An arginine on a helix of Apilactobacillus acylphosphatase is the landmark of this site, just beyond a glycine-rich loop. The binder is an antibody Fv. All structures here are computed, and each verdict on binding comes from assessing a modelled interface, with nothing measured.

Target: MSNKSINVIVKGIVQGVGYRVTVKRIANELNIVGTVQNLKNGNVKIVAAGNSNKIEKFITLIKNNPTPFSKVDDISIESNYQNNNKYSDFKIII

Starting Fv: VH: QITLKESGPTLVKPTQTLTLTCTFSGFSLSTSNIIVSWIRQPPGKALEWLASIFTYDTKAYNPSLKSRLTVTKDTSKNQVVLTMTNMDPVDTATYYCARTYGDALAYWGQGTLVTVSS VL: DIQMTQSPSSLSTSVGDRVTITCRASQDIEVILAWYQQKPGKAPKLLIYDTIILHSGVASRFSGSGSGTDFTFTISSLQPEDVATYFCQQNAEPKLTFGQGTKLEIK

The two are predicted to dock like this:
Amino acid sequence: MSNKSINVIVKGIVQGVGYRVTVKRIANELNIVGTVQNLKNGNVKIVAAGNSNKIEKFITLIKNNPTPFSKVDDISIESNYQNNNKYSDFKIII
Amino acid sequence: QITLKESGPTLVKPTQTLTLTCTFSGFSLSTSNIIVSWIRQPPGKALEWLASIFTYDTKAYNPSLKSRLTVTKDTSKNQVVLTMTNMDPVDTATYYCARTYGDALAYWGQGTLVTVSS
Amino acid sequence: DIQMTQSPSSLSTSVGDRVTITCRASQDIEVILAWYQQKPGKAPKLLIYDTIILHSGVASRFSGSGSGTDFTFTISSLQPEDVATYFCQQNAEPKLTFGQGTKLEIK
Repeated sequence: MSNKSINVIVKGIVQGVGYRVTVKRIANELNIVGTVQNLKNGNVKIVAAGNSNKIEKFITLIKNNPTPFSKVDDISIESNYQNNNKYSDFKIII
Repeated sequence: QITLKESGPTLVKPTQTLTLTCTFSGFSLSTSNIIVSWIRQPPGKALEWLASIFTYDTKAYNPSLKSRLTVTKDTSKNQVVLTMTNMDPVDTATYYCARTYGDALAYWGQGTLVTVSS
Repeated sequence: DIQMTQSPSSLSTSVGDRVTITCRASQDIEVILAWYQQKPGKAPKLLIYDTIILHSGVASRFSGSGSGTDFTFTISSLQPEDVATYFCQQNAEPKLTFGQGTKLEIK
């Protein structure tokens, strides 16, 4: 069992549709720590760290239109080893 | 510069259907991440959300009014249209269209007062 | 549905005074709250979004704070042009809801 840390950029209809709140709920259910924030360009940035199997499930859930009106058009995922042990919970940040 | 303007009748009789048009300039409705909302405000009362339309023609309606509301868009005219059936004097309000930025309504039309009276 | 309750419903105070308006959500809305100013006969104007962020061109005397269910809007030093009605609004869910408004007047 290994830990994994990722940075994610989500494009689409992901602001104004309850997406940040839903990402936080999913992260908490999967014991994932990190952050979610709206970007000025209309995208959403997610930092997530946790168990590798849980991170894979998290990625699947957040890209498959997790709210009634969200539509994820594109998702960019990068490993970020510097996020390990940086977070103790999952927060919506500004 | 982004602007929105509501147009339509200012006087409607009870039971008639109201049709309001929101015309945009400074951006195209075909742009991704566009959410346009209709909001009304009865004189001296709180704002009430009616409906929203999203880039891919997905629509959300206020559940208490859903059976009376239809929102559509015409990309070629850069317009969003609200239809509200079976108007009643209690529906007298100023009707606004607005565009979302993030999770807030940053761009508003000037509003149009619609009076429902015999 | 998420209900938004503002307090007070009206407020009369003097130029230069600190003004505080509160907004309470019936459910946890995190930080996804906006504040609007509306002058008579005009459309609402966005002042603050995500609880604390001033919209472009908004004077620095306006500020917001809070999280979860309890939120505060502050005018640090009231100016004559600040006479208006102020509304909070949540968008933590697609059904938008607004506070009933606070009418601010100068004595």

Numbering runs sequentially along each chain. At the start, that arginine, target Arg20, forms salt bridges with heavy-chain Asp103 and light-chain Asp50. CDR-H2 covers target Ile13, Val17 and Phe69, while CDR-L1 and CDR-L2 together reach target Lys24, Ile92 and Ile94. Each candidate is built from and compared with the reference, the best design so far.

## Candidate 1: both third loops

Heavy-chain Y101V with light-chain N91Y is predicted to be very damaging. Heavy-chain Tyr101 only grazes target Lys40, while light-chain Asn91 rests against target Gly16. Neither replacement keeps a steady contact. Tyrosine may be too large to sit beside the glycine, though either mutation could be responsible.

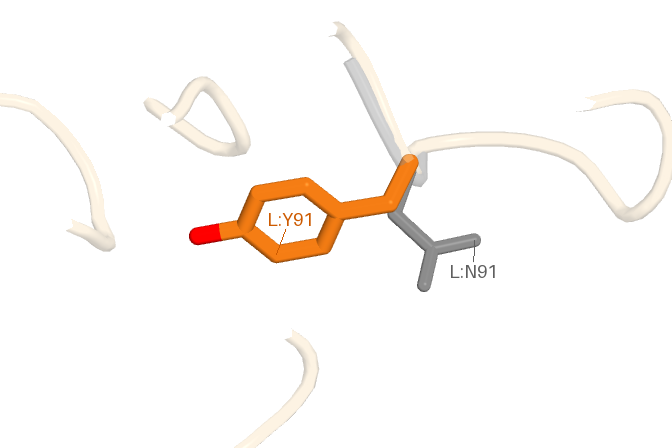
Light-chain N91Y, with the old binder laid onto the new pose, shows the old side chain in gray and the new in orange, with no target residue (blue in other close-ups) near enough to draw. In every panel, a dashed line is a polar contact in that particular model; a bond that most other predictions lack is treated as absent in the text.

## Candidate 2: across the heavy chain

Heavy-chain N33L, Y56E, T58I and D103H are predicted to destabilize the complex severely. No reliable pose emerges, so only the old contacts can guide us. Asp103 is a plausible suspect: its carboxylate pairs with target Arg20, and it also hydrogen-bonds to the target's Gly16 backbone. Histidine cannot supply that negative charge.

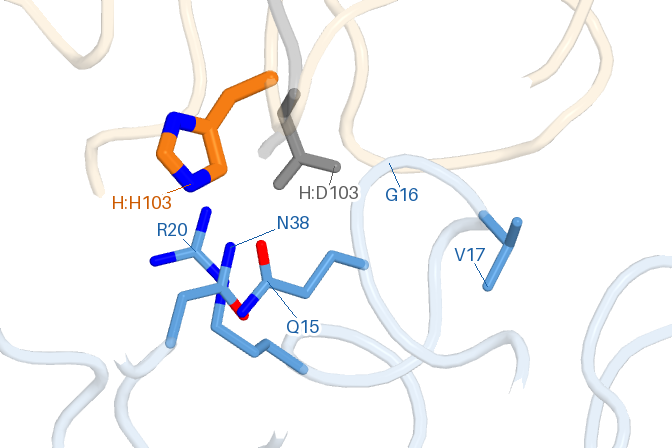
Heavy-chain D103H is shown with target Gln15, Gly16, Val17, Arg20 and Asn38.

## Candidate 3: an amide in CDR-L1

Light-chain I32Q alone is predicted to be very harmful. The isoleucine lies against target Arg20, and with glutamine the Fv cannot be placed confidently. A branched, nonpolar side chain probably offers support that a flexible amide does not.

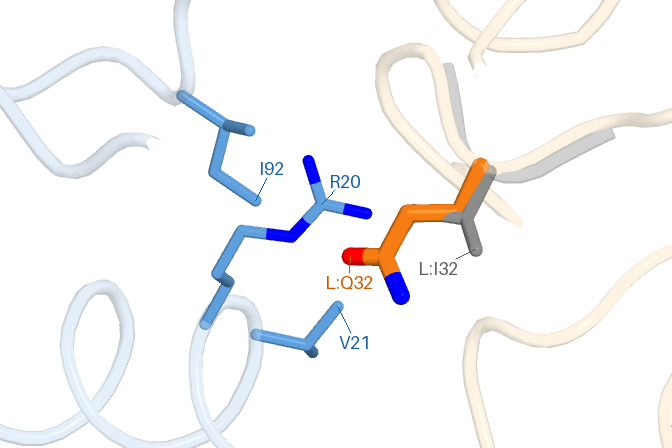
Light-chain I32Q appears beside target Arg20, Val21 and Ile92.

## Candidate 4: a ring and a glycine

Heavy-chain F54I and G102E are predicted to be damaging. Phe54 spans target Ile13, Val17 and Phe69, whereas the smaller isoleucine misses Val17. Heavy-chain Gly102 skims target Gln15, Gly16 and Asn38, but glutamate finds no lasting partner. Heavy-chain Ile35 also leaves target Gly16, suggesting a looser fit overall.

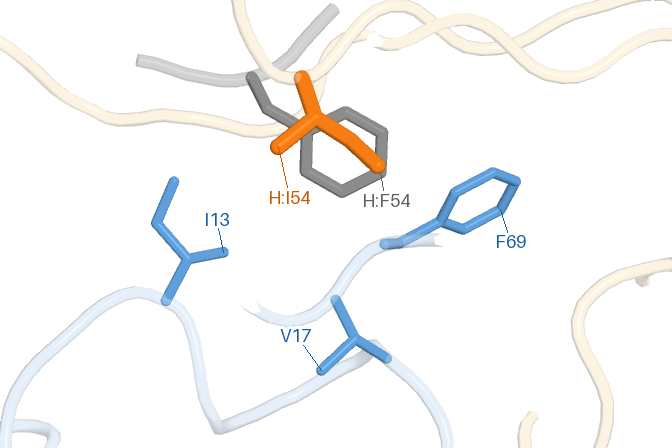
Heavy-chain F54I is drawn with target Ile13, Val17 and Phe69.

## Candidate 5: two valines

Heavy-chain I35V plus light-chain E30V is predicted to destabilize the complex greatly, leaving its arrangement uncertain. The first shortens a side chain that touches target Gly16. The second removes a glutamate that lies against target Ile92 and forms a salt bridge with Lys24. Either loss could matter.

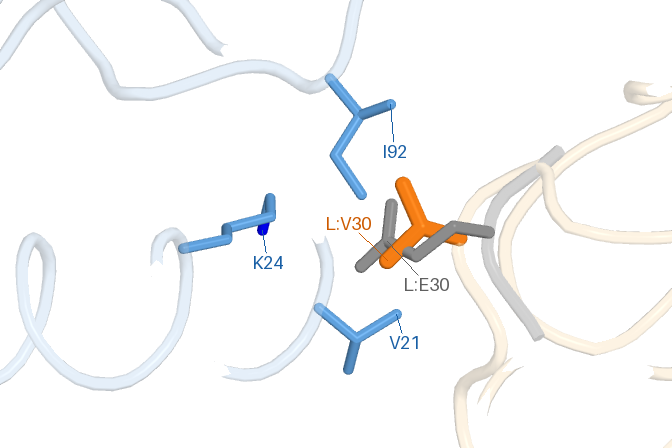
Light-chain E30V is shown near target Val21, Lys24 and Ile92.

## Candidate 6: redistributing bulk

Heavy-chain I35W and Y56G are predicted to be highly damaging, and yield no dependable pose. Tryptophan may crowd target Gly16, while glycine discards the side chain that meets target Ile13, Lys71 and Asp73. The two effects cannot be separated.

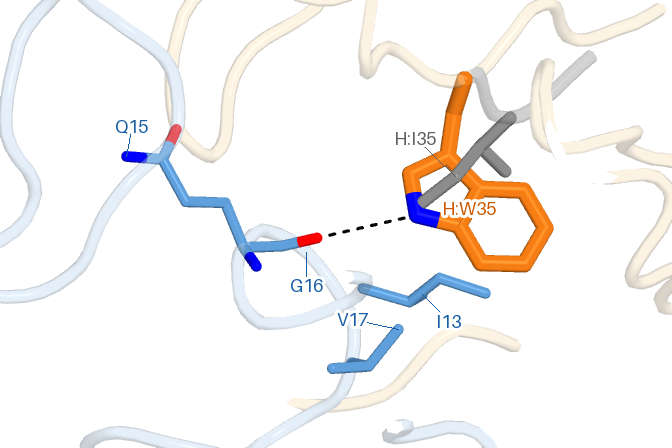
Heavy-chain I35W appears with target Ile13, Gln15, Gly16 and Val17.

## Candidate 7: leucine in CDR-H2

On its own, heavy-chain Y56L is predicted to be harmful. Leucine still meets target Ile13 and Lys71 but loses tyrosine's packing and hydrogen bond with Asp73. Heavy-chain Phe54 also slips off target Ile13, and light-chain Asn91 off target Gly16, so the cost may extend beyond one bond.

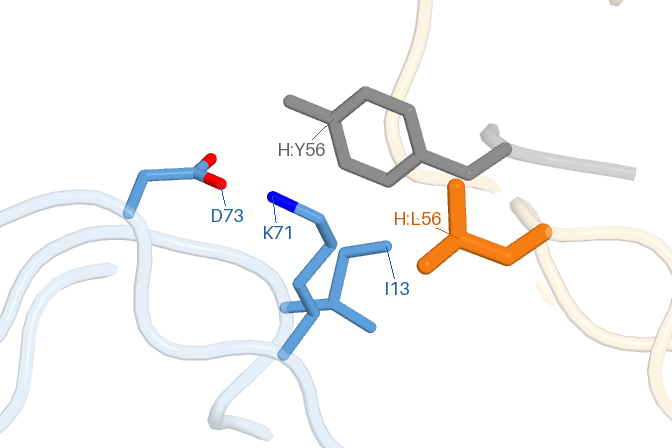
Heavy-chain Y56L is drawn beside target Ile13, Lys71 and Asp73.

## Candidate 8: proline in CDR-L3

Light-chain K95P is predicted to stabilize the complex, and this candidate becomes the reference. Neither residue touches the target consistently, and light-chain Asn91 loses its packing against target Gly16, so contacts do not explain the gain. Proline restricts the backbone and may help shape the loop beside light-chain Pro94.

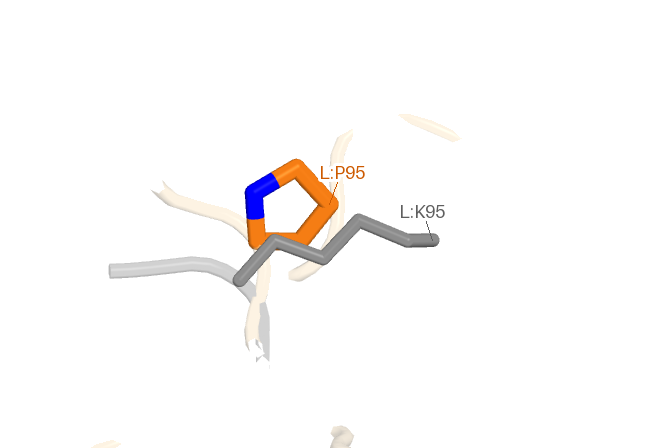
Light-chain K95P is shown with no target residue close enough to draw.

## Candidate 9: three loops at once

Heavy-chain T58V, A60M and Y101E with light-chain E30W are predicted to be very harmful. The valine and methionine stay by target Phe69, but heavy-chain Phe54 loses that ring, and the new glutamate has no steady partner. Tryptophan covers target Val21, Lys24 and Ile92 at the expense of the Lys24 salt bridge. The added bulk apparently cannot offset these losses.

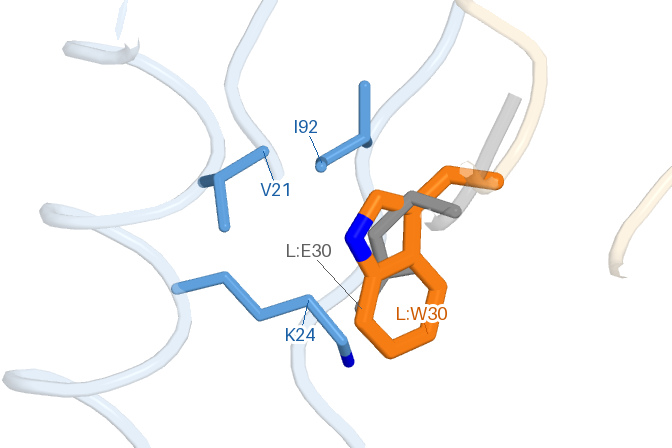
Light-chain E30W appears with target Val21, Lys24 and Ile92.

## Candidate 10: glycine in CDR-H1

Heavy-chain N33G is predicted to be tolerated, with essentially no change, and is not kept. Faint contacts with target Asn41 and Gly42 disappear, while heavy-chain Ser32 gains a hydrogen bond to target Asp73. The asparagine side chain seems dispensable.

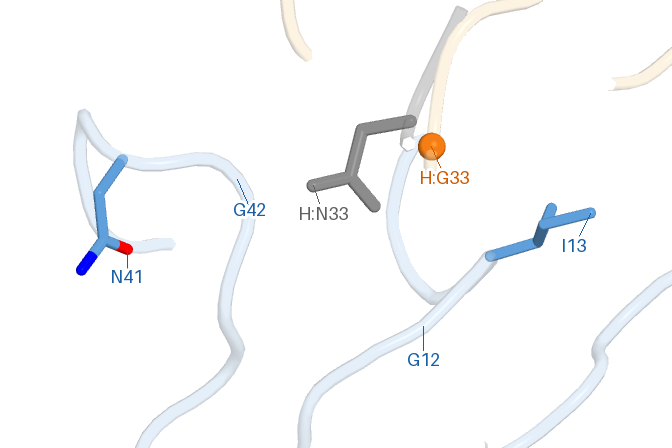
Heavy-chain N33G is shown with target Gly12, Ile13, Asn41 and Gly42.

## Candidate 11: threonine in CDR-L1

Light-chain I32T is predicted to destabilize the complex markedly. Threonine only brushes target Arg20 and Val21. Hydrogen bonds from heavy-chain Asp103 to target Asn38 and from light-chain Asn91 to target Gly16 are lost, and a new salt bridge between light-chain Glu93 and target Arg25 does not compensate. Together with glutamine, this suggests the position needs nonpolar bulk.

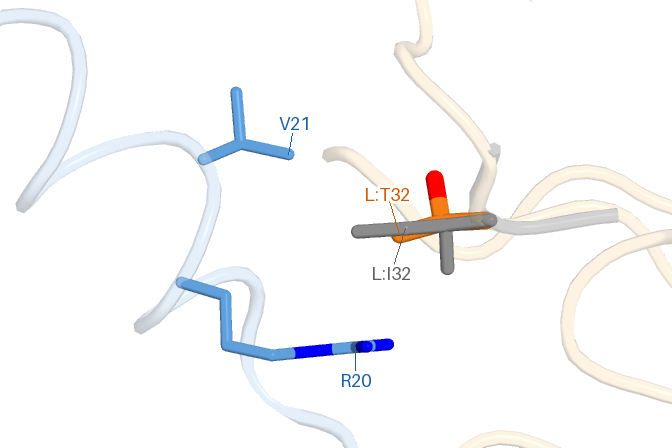
Light-chain I32T is drawn beside target Arg20 and Val21.

## Candidate 12: around the target's arginine

Heavy-chain G102Q and D103L with light-chain E30F and D50Y are predicted to be severely damaging, with no trustworthy pose. They remove both acidic partners of target Arg20 and the one for Lys24, and replace a glycine whose backbone bonds to target Gly16. Lost charge pairing is a likely cause.

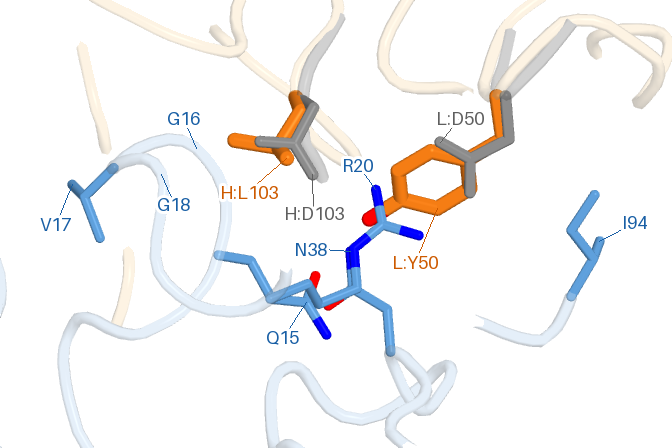
Heavy-chain D103L and light-chain D50Y are laid onto the earlier pose, among target residues including Gly16, Arg20, Asn38 and Ile94.

## Candidate 13: two CDR-H2 threonines

Heavy-chain T55S and T58K are predicted to be advantageous, and both enter the reference. Serine, like threonine, only grazes target Ile13. Lysine turns a glancing contact with target Phe69 into packing and hydrogen-bonds to the Pro68 backbone. Heavy-chain Tyr56 meanwhile trades target Asp73 for a bond to the Phe69 backbone. Lysine's reach is a plausible explanation, although it is not tested alone.

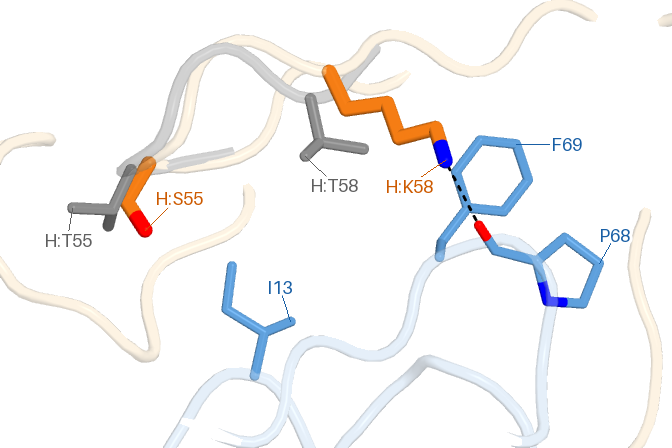
Heavy-chain T58K and T55S appear with target Ile13, Pro68 and Phe69.

## Candidate 14: an aspartate and a proline

Heavy-chain Y101D with light-chain A92P is predicted to be harmful. The aspartate makes no lasting contact. The proline settles against target Gly16, and light-chain Glu93 gains a backbone hydrogen bond there, but light-chain Asn91 loses its own and heavy-chain Ile35 loses its packing. The new contacts may displace more useful ones.

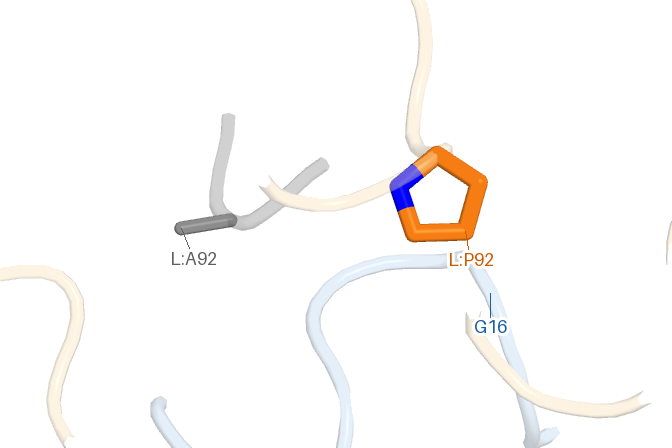
Light-chain A92P is shown beside target Gly16, with the old binder laid onto the new pose.

## Candidate 15: smaller side chains

Heavy-chain N33G and Y56D with light-chain E30D and T51A are predicted to be helpful, and all four are carried forward. Heavy-chain Asp56 retains target Ile13 and Lys71, where negative charge may suit the lysine, but loses the Phe69 backbone bond. Light-chain Asp30 preserves the salt bridge to target Lys24. The glycine, neutral earlier, makes only faint contacts, and the alanine no steady ones.

Elsewhere, light-chain Ile32 shifts from target Arg20 to Val21, light-chain Pro94 meets target Phe69, and heavy-chain Lys58 loses its bond to target Pro68. No single mutation can take the credit.

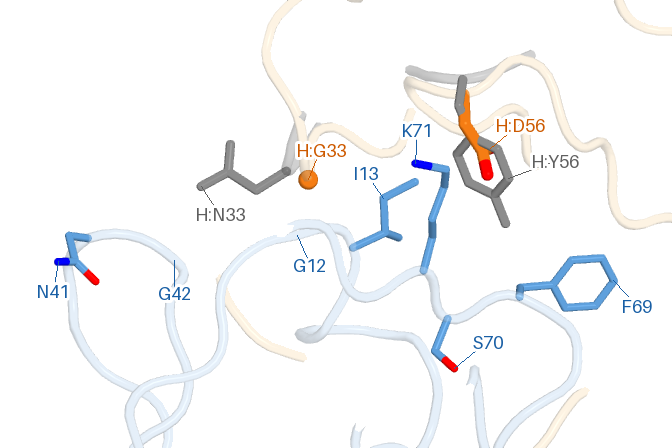
Heavy-chain Y56D and N33G are drawn among target residues including Gly12, Ile13, Phe69 and Lys71.

## Candidate 16: valine in CDR-L3

Light-chain A92V is predicted to be harmless but brings no clear gain, so the reference keeps alanine. Alanine skims target Gly18 and Val21, and valine sits more firmly against Val21. There seems to be room here, with little reward for filling it.

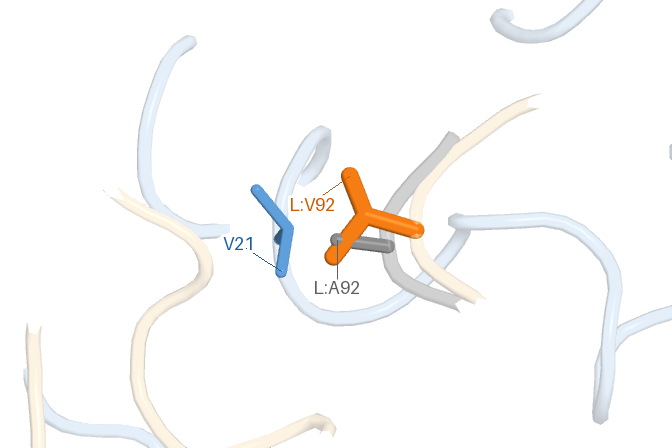
Light-chain A92V appears beside target Val21.

## Candidate 17: an arginine and a leucine

Heavy-chain G33R and D103L are predicted to destabilize the complex strongly, leaving no convincing pose. Leucine cannot reproduce aspartate's polar bonds to target Gly16, Arg20 and Asn38. The new arginine may also crowd target Gly12 and Ile13.

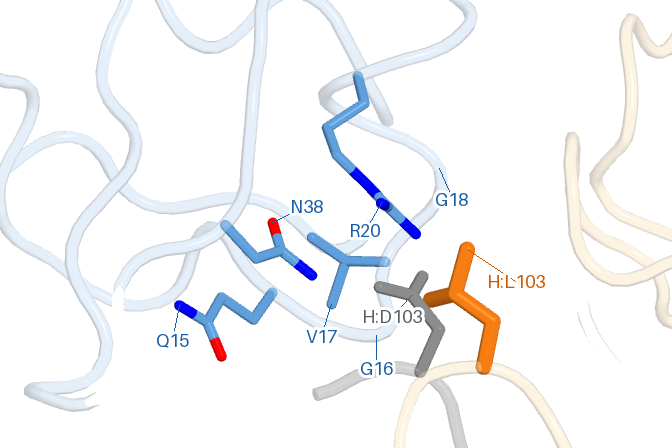
Heavy-chain D103L is shown among target residues including Gly16, Arg20 and Asn38.

## Candidate 18: polar light-chain residues

Light-chain I32E and A92Q are predicted to be very damaging. Glutamine lies against target Val21, but glutamate gives up isoleucine's packing there and forms no salt bridge with nearby Arg20. Heavy-chain Gly102 also loses its backbone bond to target Gly16. This fits the earlier polar replacements of light-chain Ile32, though the glutamine may contribute.

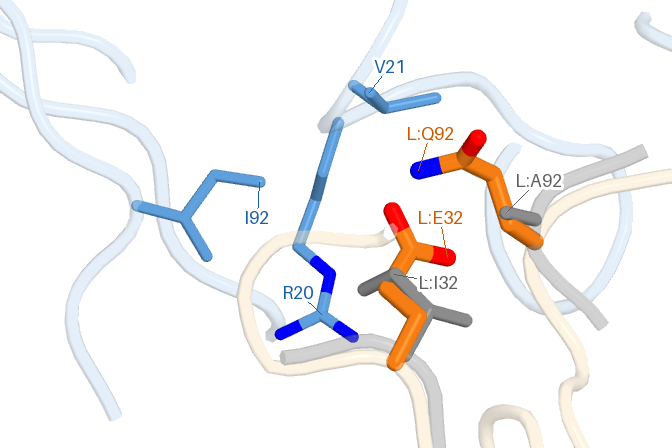
Light-chain I32E and A92Q are drawn with target Arg20, Val21 and Ile92.

## What the predictions favor

Candidate 15 is the best design, with a confidently modelled interface and a complex predicted to be far more stable than the starting one. It carries heavy-chain N33G, T55S, Y56D and T58K, and light-chain E30D, T51A and K95P.

Final Fv: VH: QITLKESGPTLVKPTQTLTLTCTFSGFSLSTSGIIVSWIRQPPGKALEWLASIFSDDKKAYNPSLKSRLTVTKDTSKNQVVLTMTNMDPVDTATYYCARTYGDALAYWGQGTLVTVSS VL: DIQMTQSPSSLSTSVGDRVTITCRASQDIDVILAWYQQKPGKAPKLLIYDAIILHSGVASRFSGSGSGTDFTFTISSLQPEDVATYFCQQNAEPPLTFGQGTKLEIK

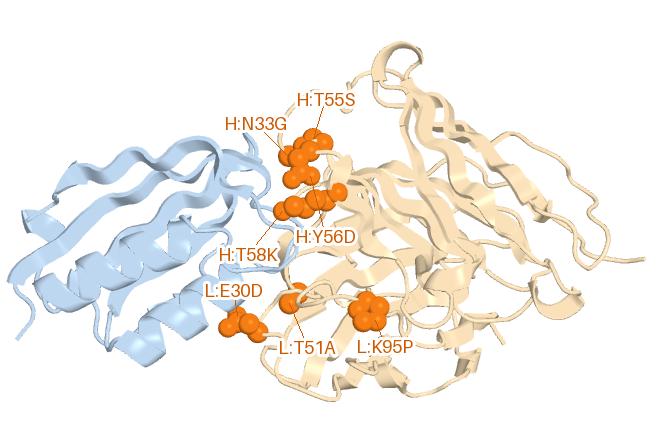
The final complex shows the target in pale blue and the Fv in pale orange, with side chains that differ from the start as orange spheres.

The predictions favor acidic partners for the target's basic helix: heavy-chain Asp103 and light-chain Asp50 for Arg20, and aspartate or glutamate at light-chain position 30 for Lys24. Every candidate that removes one of these charges fares much worse, though always alongside other mutations. Around target Gly16, they favor a close fit from heavy-chain Ile35 and hydrogen bonds to its backbone from heavy-chain Gly102 and Asp103 and light-chain Asn91.

The clearest nonpolar preference is light-chain Ile32, beside target Arg20 and Val21. The target's Ile13, Val17 and Phe69 patch appears to suit an aromatic ring at heavy-chain position 54, flanked by the long side chain of Lys58. Proline is favored at light-chain position 95 even without steady contact.

The models argue against polar residues at light-chain position 32, bulky additions around target Gly16, and giving up a salt bridge for more hydrophobic surface.